The target was glutaredoxin from Thermodesulfobacteriota.

Target sequence: MSKMIIYGKPTCPHTRRALEAYPDAEFVDVLMSAEDLNKMLELSGGKRRIPVIVEDGNVTIGYNRGS

Starting antibody Fv, numbered sequentially along each chain (residues not marked VH or VL are the target's): VH: QVQLQESGAEVMKPGASVKISCKATGYNNDKDPMEWVKQRPGHGLEWIGEIYPGSQRTYYNEKFKGKATFTADTSSNTAYMQLSSLTSEDSAVYYCAREDGEDDYWGQGTTLTVSS VL: DIELTQSPATLSVTPGDSVSLSCRASQSVKDSLHWYQQKSHESPRLLIKYASTRESGIPSRFSGSGSGTDFTLSINSVETEDFGMYFCQQDDDDPITFGGGTKLEIK

Here is the predicted structure of the unmutated complex.
């Protein structure tokens, strides 16, 4: 069973596309918590492009259109 | 190669409804959304919203809620947009568009003319 | 809604000239800013994605720069096939919005 976490915001079209592609992923809304935003930034190395997708320790920044 | 083919031009009376189709051919991924865009002279390009054919989930620009309704038929790879209660403000060219993570694809446009 | 303001509205140039088109967003869209070309009676064609990445098949004379709120599309040595409309588009936040366009026309 692979575990995937998607960090982003619900009103971001790229986050929405990722959530539709991976319906079983855990979603973390970074607008709801500064702690979660900081956790996302630690994972991304300070990059603010969303979504940030974590699967089995692998981090992907962005989704579609050049992610 | 993905191609998007829209239905033909329409001339409609005010108050009617119209359904525009967009058929995808070539490689197609039901997890990618189909986008709908309106273009009028003087008003530029406006995003109407999108549908995810796999989940059938729809997302609308608030400006078009109640005006546009999206559906999709995955067996025929065709997306539809219905426009209701037509007025002259709905006269425009309507595009469907899609991207697959590598490339961007647009239909040829459907011209809708609403005249009394 | 995020407003995208393009300037100038019209650019009149001779083939061989180099030009820059501006797009300014009403709030930061980070790098989620894309450029389209639309020729008369054609659908839009994606040129540049994520501010600076050329789409496959787009000539190297097209380049994009900027981030946040200020973006530029540059065309080095305009060719006759480049005349038409150019739109910027953001997809950082709903609703997706487009700029009003810049018309590139022959002088």
């Amino acid at each position: 069973m692979s575990k995937m976490i998607i960090y982003g915001k619900p009103t971001c079209p790229h986050t929405r596309r990722a959530l539709e592609a991976y319906p079983d992923a855990e979603f973390v809304d970074v607008l709801m918590s500064a702690e979660d935003l900081n956790k996302m930034l630690e994972l991304s190395g300070g990059k603010r492009r969303i979504p940030v997708i974590v699967e089995d320790g692998n981090v992907t920044i962005g989704y579609n259109r050049g992610s | 190669q993905v191609q998007l083919q829209e239905s033909g031009a329409e001339v409609m009376k005010p108050g009617a409804s119209v359904k525009i189709s967009c058929k995808a051919t070539g490689y197609n991924n039901d997890k990618d959304p189909m986008e709908w865009v309106k273009q009028r002279p003087g008003h530029g390009l406006e995003w109407i919203g999108e549908i995810y054919p796999g989940s059938q989930r729809t997302y609308y620009n608030e400006k078009f809620k109640g005006k546009a309704t999206f559906t999709a038929d995955t067996s025929s790879n065709t997306a539809y947009m219905q426009l209701s209660s037509l007025t002259s403000e709905d006269s425009a060219v309507y595009y469907c568009a899609r991207e697959d993570g590598e490339d961007d694809y647009w239909g040829q446009g459907t011209t809708l003319t609403v005249s009394s | 809604d995020i407003e995208l303001t393009q300037s100038p509205a019209t650019l009149s140039v001779t083939p061989g000239d180099s030009v820059s088109l501006s797009c300014r967003a009403s709030q930061s869209v980070k790098d989620s800013l894309h450029w389209y070309q639309q020729k008369s009676h054609e659908s839009p064609r994606l040129l540049i994605k994520y501010a600076s990445t050329r789409e496959s098949g787009i000539p190297s004379r097209f380049s994009g720069s900027g981030s946040g709120t200020d973006f530029t599309l540059s065309i080095n040595s305009v060719e006759t096939e480049d005349f038409g409309m150019y739109f910027c588009q953001q997809d950082d936040d709903d609703p997706i919005t487009f700029g009003g366009g810049t018309k590139l026309e022959i002088k």

All structures and outcomes here were computed predictions, untested by experiment.

The first trial combined VH S55N and VH R57Y, at residues that held E20 by a hydrogen bond and a salt bridge, with VL D93Q, whose aspartate engaged K9 and T11. The predicted effect on binding was strongly negative. The variant could not be placed reliably, so the loss of two charge pairs was only a plausible cause.

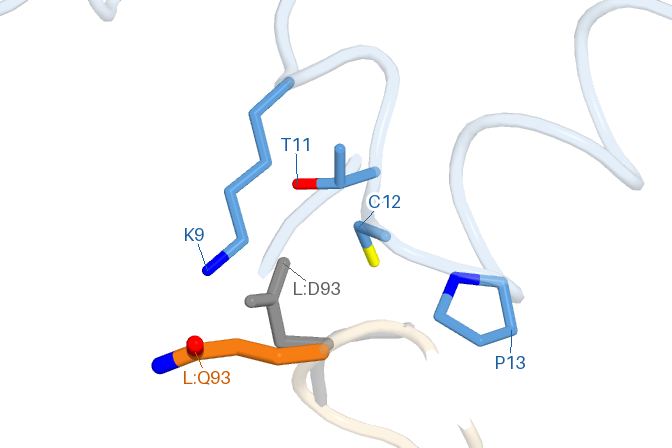
VL D93Q laid onto the earlier pose, with the old side chain gray, the new one orange and target K9, T11, C12 and P13 blue. Only one of the repeated predictions is pictured each time, with dashes for its possible hydrogen bonds; the description keeps to bonds found in a majority of the models.

The second trial made VH Y52F against R16, R17 and E20, VH R57K at the E20 salt bridge, VH G101E near N64, and VL K30G beside K9 and R48. This binder was a comparable hit in prediction, and the starting sequence remained the working design. Phenylalanine kept the packing and lysine the salt bridge, suggesting that a ring and a positive charge sufficed.

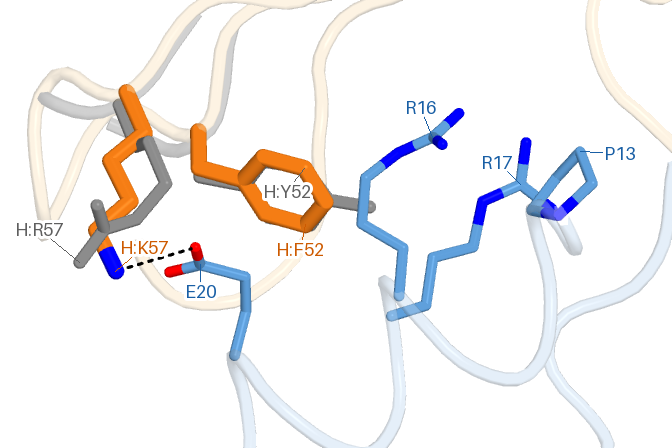
VH Y52F and VH R57K with target R16, R17 and E20.

The third trial introduced VH D32N, which had grazed N64; VL K30Y, which had lain against R48 near K9; and VL Y50H, which had touched H14, R49, R65 and G66. The binder bearing them was predicted to outperform the working design and replaced it. The asparagine hydrogen-bonded to N64, the histidine lay against R49 and R65, and the new tyrosine covered R48 without repelling K9. The added bond and reduced repulsion may both have helped.

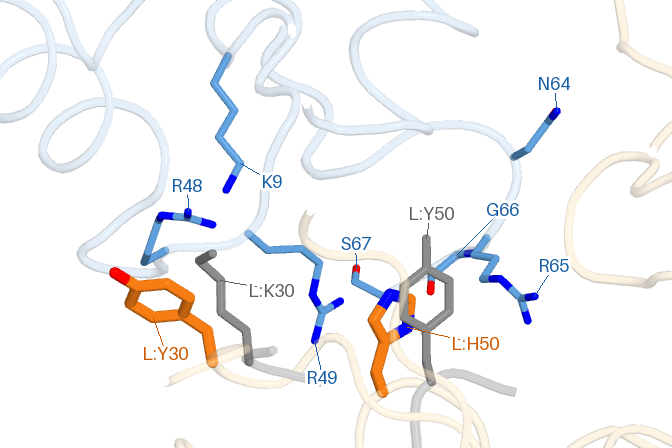
VL Y50H and VL K30Y with target K9, R48, R49 and R65.

The fourth trial paired VH R57Q, at the E20 salt bridge, with VL I96Y, at the contact with P13. Adding them was expected to make binding much weaker. Glutamine still touched E20 but offered no charge, while tyrosine met P13 and hydrogen-bonded to R17. Lost charge pairing, crowding by the ring, or both could have been responsible.

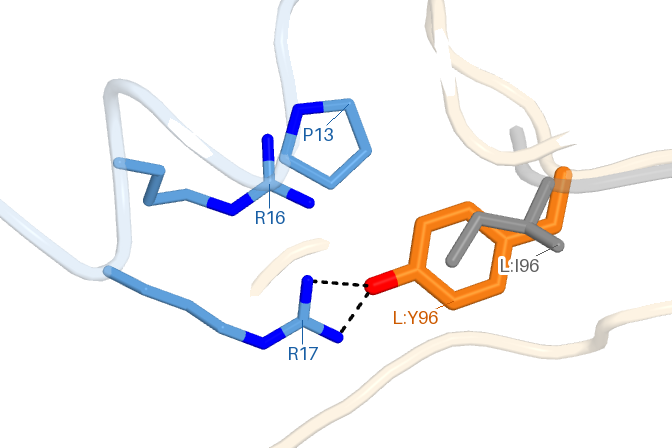
VL I96Y with target P13, R16 and R17.

The fifth trial made VH G101S near N64 and R65, VH E102M against G66, and VL D31V at the salt bridge with R49. The variant was dropped, being predicted to bind worse. Serine and valine only brushed the target, and methionine found no lasting partner. Removing two acids from beside this basic surface was a likely cost.

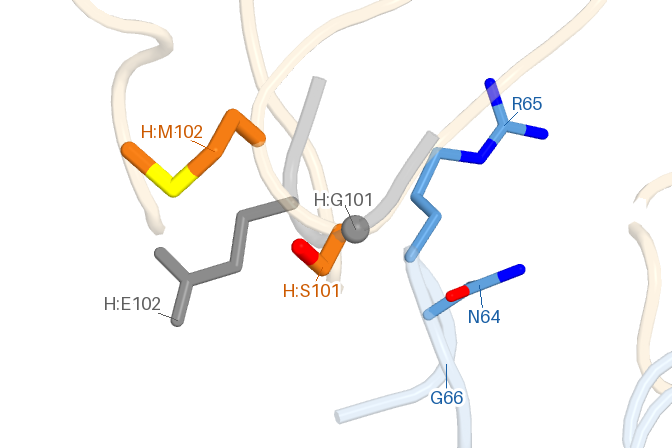
VH G101S and VH E102M with target N64, R65 and G66.

The sixth trial brought VH N29D and VL K49N, at positions then without stable contacts, VH R57K at E20, and VH D104E, at the fringe of R65. Their computed effect on binding was positive, and all four were carried forward. Lysine preserved the E20 salt bridge, and VH D29 stayed clear of the target. VH E104 formed a salt bridge with R65, while VL N49 hydrogen-bonded to its backbone and side chain, so a better grip on R65 seemed the likeliest explanation.

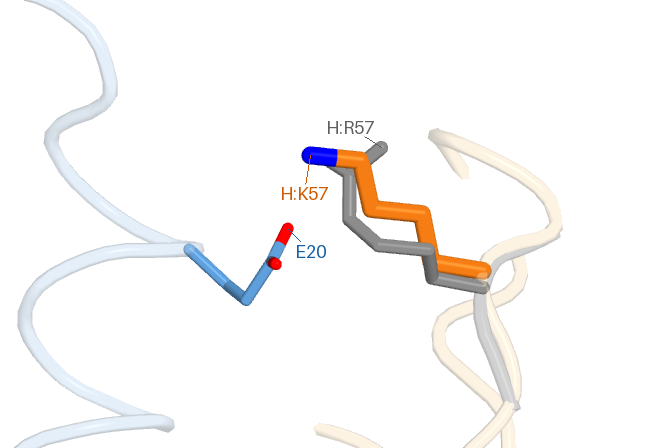
VH R57K with target E20.

The seventh trial combined VH E102S near R65, VL Y30L against R48, VL D31R at the R49 salt bridge, and VL I96F against P13. The result was a far weaker predicted hit than the working design. Phenylalanine still met P13, but the R48 packing and R49 salt bridge vanished. The new arginine was probably repelled by R49, though its share of the loss was not isolated.

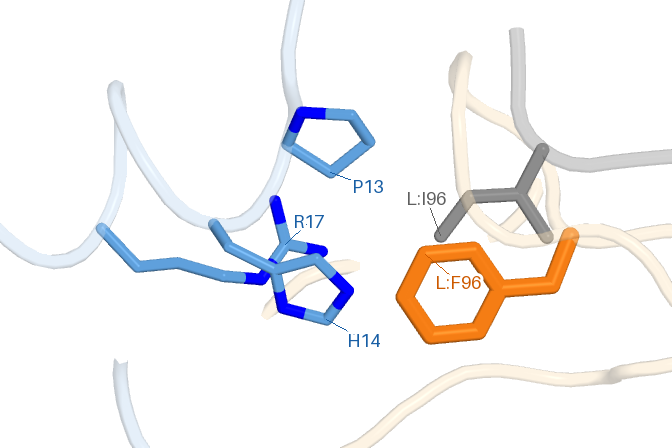
VL I96F with target P13, H14 and R17.

The eighth trial joined VH G101E, where the glycine backbone bonded to N64 and R65, with VL E55V, where the glutamate had no regular partner. The binder bearing both outperformed the working design in prediction and succeeded it. VH E101 kept only the backbone bond to N64, and valine grazed R65. Elsewhere, the VH E102 backbone bonded to R65 and VL S32 to the S67 backbone, while VH E99 and VH E104 lost their R65 salt bridges. The benefit appeared indirect, perhaps a resettling of the loops.

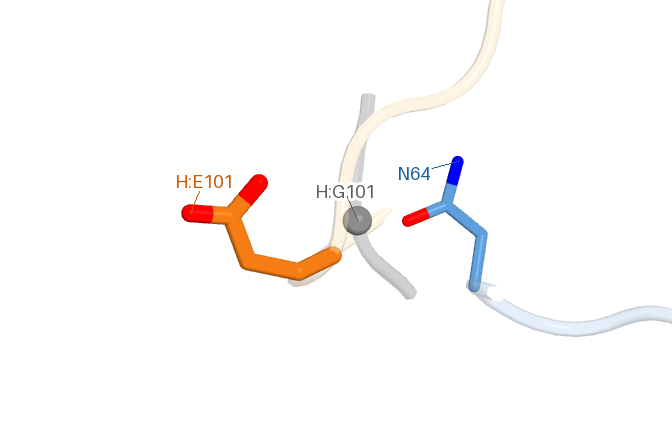
VH G101E with target N64.

The ninth trial made VH P33Y against R17, VH K57N at the E20 salt bridge, VL S32L at S67, and VL D91N among H14, G66 and S67. These replacements were expected to weaken binding greatly. Tyrosine hydrogen-bonded to R17, and the asparagines to E20 and H14, but this apparently could not repay the loss of the salt bridge and two bonds to the S67 backbone.

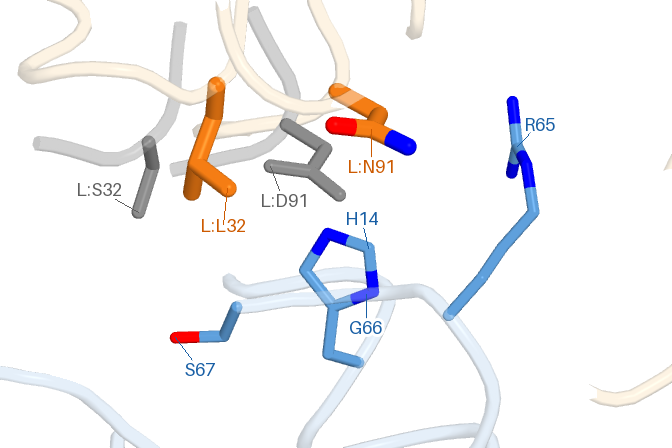
VL D91N and VL S32L with target H14, G66 and S67.

The tenth trial paired VL N49S, whose asparagine bonded to the R65 backbone, with VL H50E, whose histidine lay along R49, G66 and S67 and bonded to the S67 backbone. The variant was set aside for poorer predicted binding. Glutamate gained a salt bridge with R49, but both backbone bonds disappeared, suggesting that fit mattered more here than added charge.

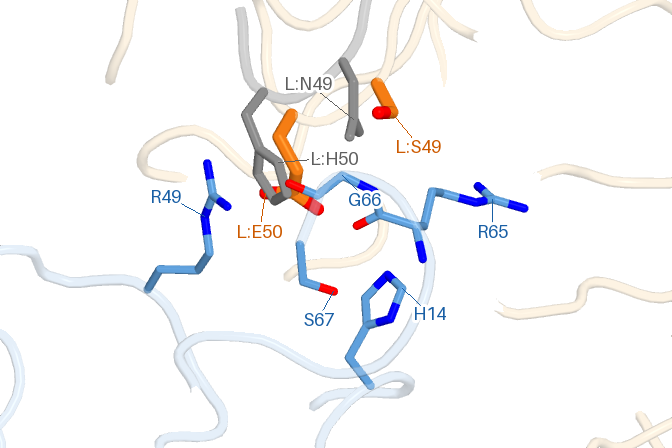
VL H50E and VL N49S with target R49, R65, G66 and S67.

The eleventh trial introduced VH P33S against R17, VH E101K at the backbone bond to N64, VL D31Y at the R49 salt bridge, and VL I96L against P13. The modelled effect on binding was strongly negative. Lysine and leucine retained their partners, whereas serine and tyrosine scarcely reached theirs. As with valine and arginine at VL 31, losing the R49 salt bridge probably contributed.

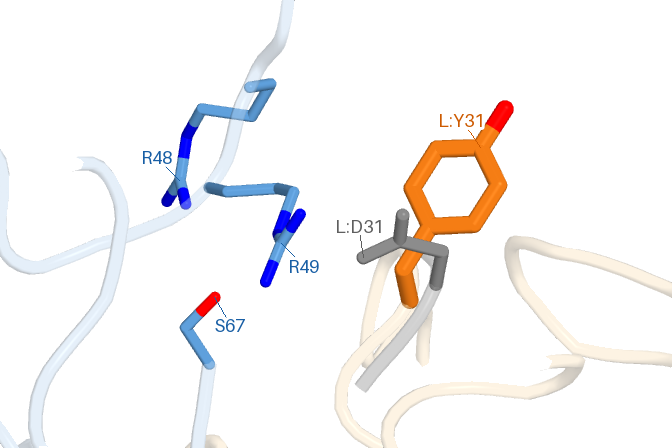
VL D31Y with target R48, R49 and S67.

The twelfth trial combined VH Y59Q, whose tyrosine spanned R16 and E20, with VH E101Y at N64 and VL H50N at R49, G66 and S67. This binder was computed to be a much weaker hit. Glutamine kept R16 but lost E20, the new tyrosine merely skimmed R65, and asparagine bonded only to the R65 backbone. Giving up two rings that both packed and hydrogen-bonded was a plausible cause.

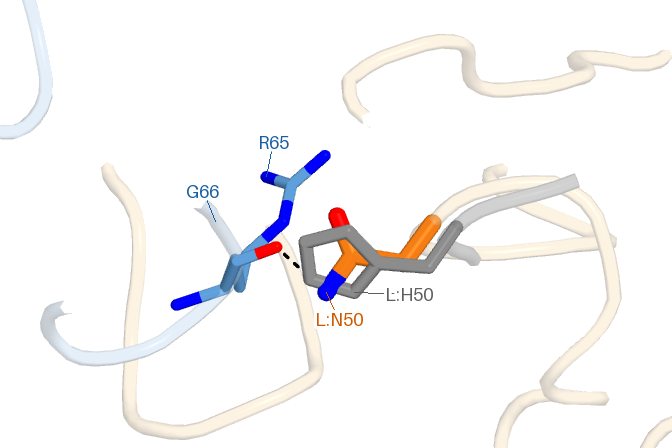
VL H50N with target R65 and G66, the old binder laid onto the new pose.

The thirteenth trial made VH Y52V against R17 and E20, VH D100L near N64, VL D93Q at K9 and T11, and VL D94E at T11, P13 and R16. The binder bearing them was predicted to fall far short of the working design. Glutamate preserved most contacts and leucine remained peripheral. The damage more likely came from valine failing to reach the helix and glutamine forfeiting the K9 salt bridge.

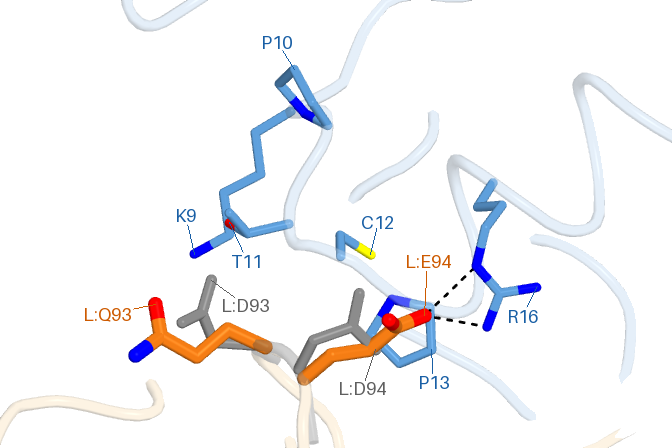
VL D94E and VL D93Q with target K9, T11, P13 and R16.

The fourteenth trial paired VL Y30D, against R48, with VL D93E, at the bonds to K9 and T11. Adding them was expected to loosen binding. Both new acids made only glancing contacts. Glutamate lost the aspartate's bonds despite having the same charge, which suggested that length mattered, although the missing ring may also have counted.

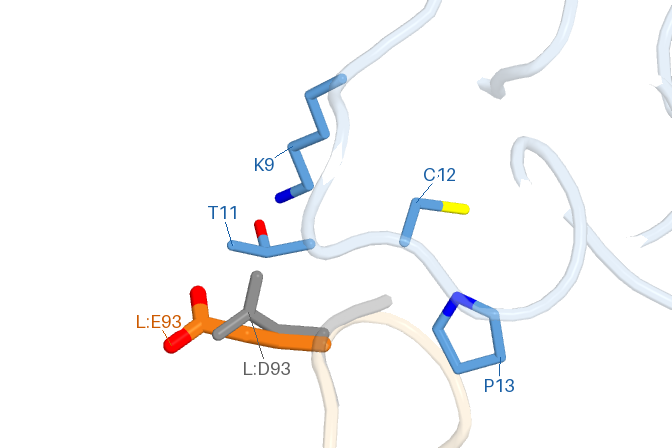
VL D93E with target K9, T11 and P13.

The fifteenth trial brought VH P33M and VH E35M, whose original residues pressed against R17, the glutamate also forming a salt bridge, together with VL V55S near R65. The variant was discarded, with much worse predicted binding. VH M33 still lay against R17, VH M35 hardly met it, and serine had no stable contact. Removing a countercharge from R17 was the likely penalty.

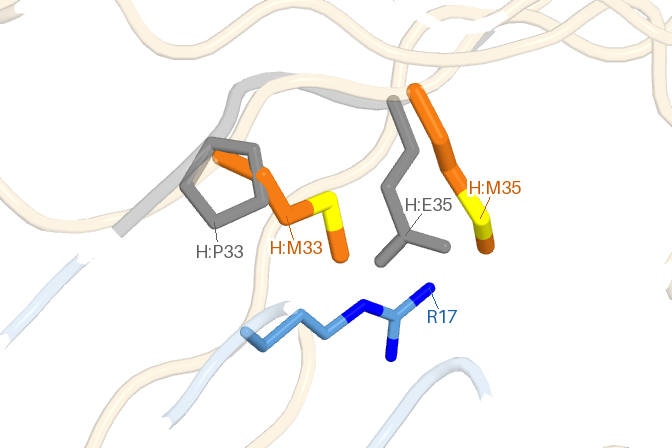
VH P33M and VH E35M with target R17.

The sixteenth trial combined VH D103R, at the edge of R65, with the reversion VL H50Y at R49, G66 and S67. The predicted effect on binding was negative. Arginine found no partner, and tyrosine retained only R49. Like glutamate and asparagine before it, tyrosine lacked histidine's bond to the S67 backbone, which may explain part of the loss.

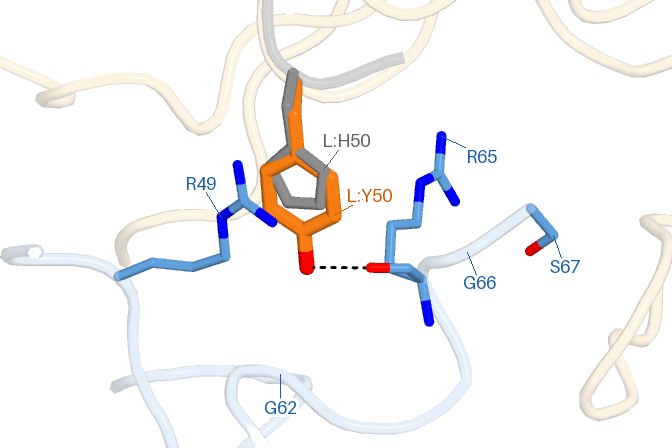
VL H50Y with target R49, R65, G66 and S67.

The best design was that of the eighth trial, carrying VH N29D, D32N, R57K, G101E and D104E, and VL K30Y, K49N, Y50H and E55V. Its interface was confidently modelled, and its predicted binding was far better than at the start.

Final sequence: VH: QVQLQESGAEVMKPGASVKISCKATGYNDDKNPMEWVKQRPGHGLEWIGEIYPGSQKTYYNEKFKGKATFTADTSSNTAYMQLSSLTSEDSAVYYCAREDEEDEYWGQGTTLTVSS VL: DIELTQSPATLSVTPGDSVSLSCRASQSVYDSLHWYQQKSHESPRLLINHASTRVSGIPSRFSGSGSGTDFTLSINSVETEDFGMYFCQQDDDDPITFGGGTKLEIK

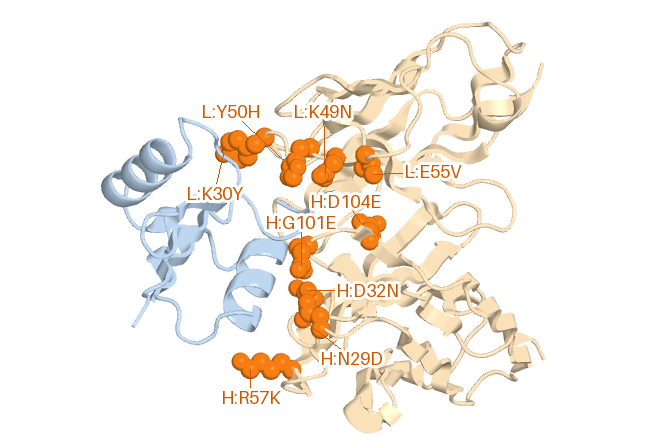
The final complex, with the target pale blue, the binder pale orange and side chains that differ from the start as orange spheres.

The predictions favored acids placed precisely against the target's basic residues: VH E35, VH E50 and VH E99 around R16 and R17, VL D31 at R49, and the aspartates at VL 92–94 facing K9, R48 and R16. The acidic E20 was best met by lysine or arginine at VH 57, flanked by aromatic rings at VH 52 and VH 59. Along Y63 to S67, the preferred partners were hydrogen-bonding side chains, namely VH N32, VL S32, VL N49, VL H50 and VL D91. VL Y30 against R48, VH P33 against R17 and VL I96 against P13 supplied packing.

Because replacements always came in groups, these preferences remained inferences. The predictions argued against neutralizing the partners of R17, E20, R49 or K9, lengthening VL D93, shrinking the contacting rings, and trading hydrogen bonds to the target's backbone for extra charge or bulk.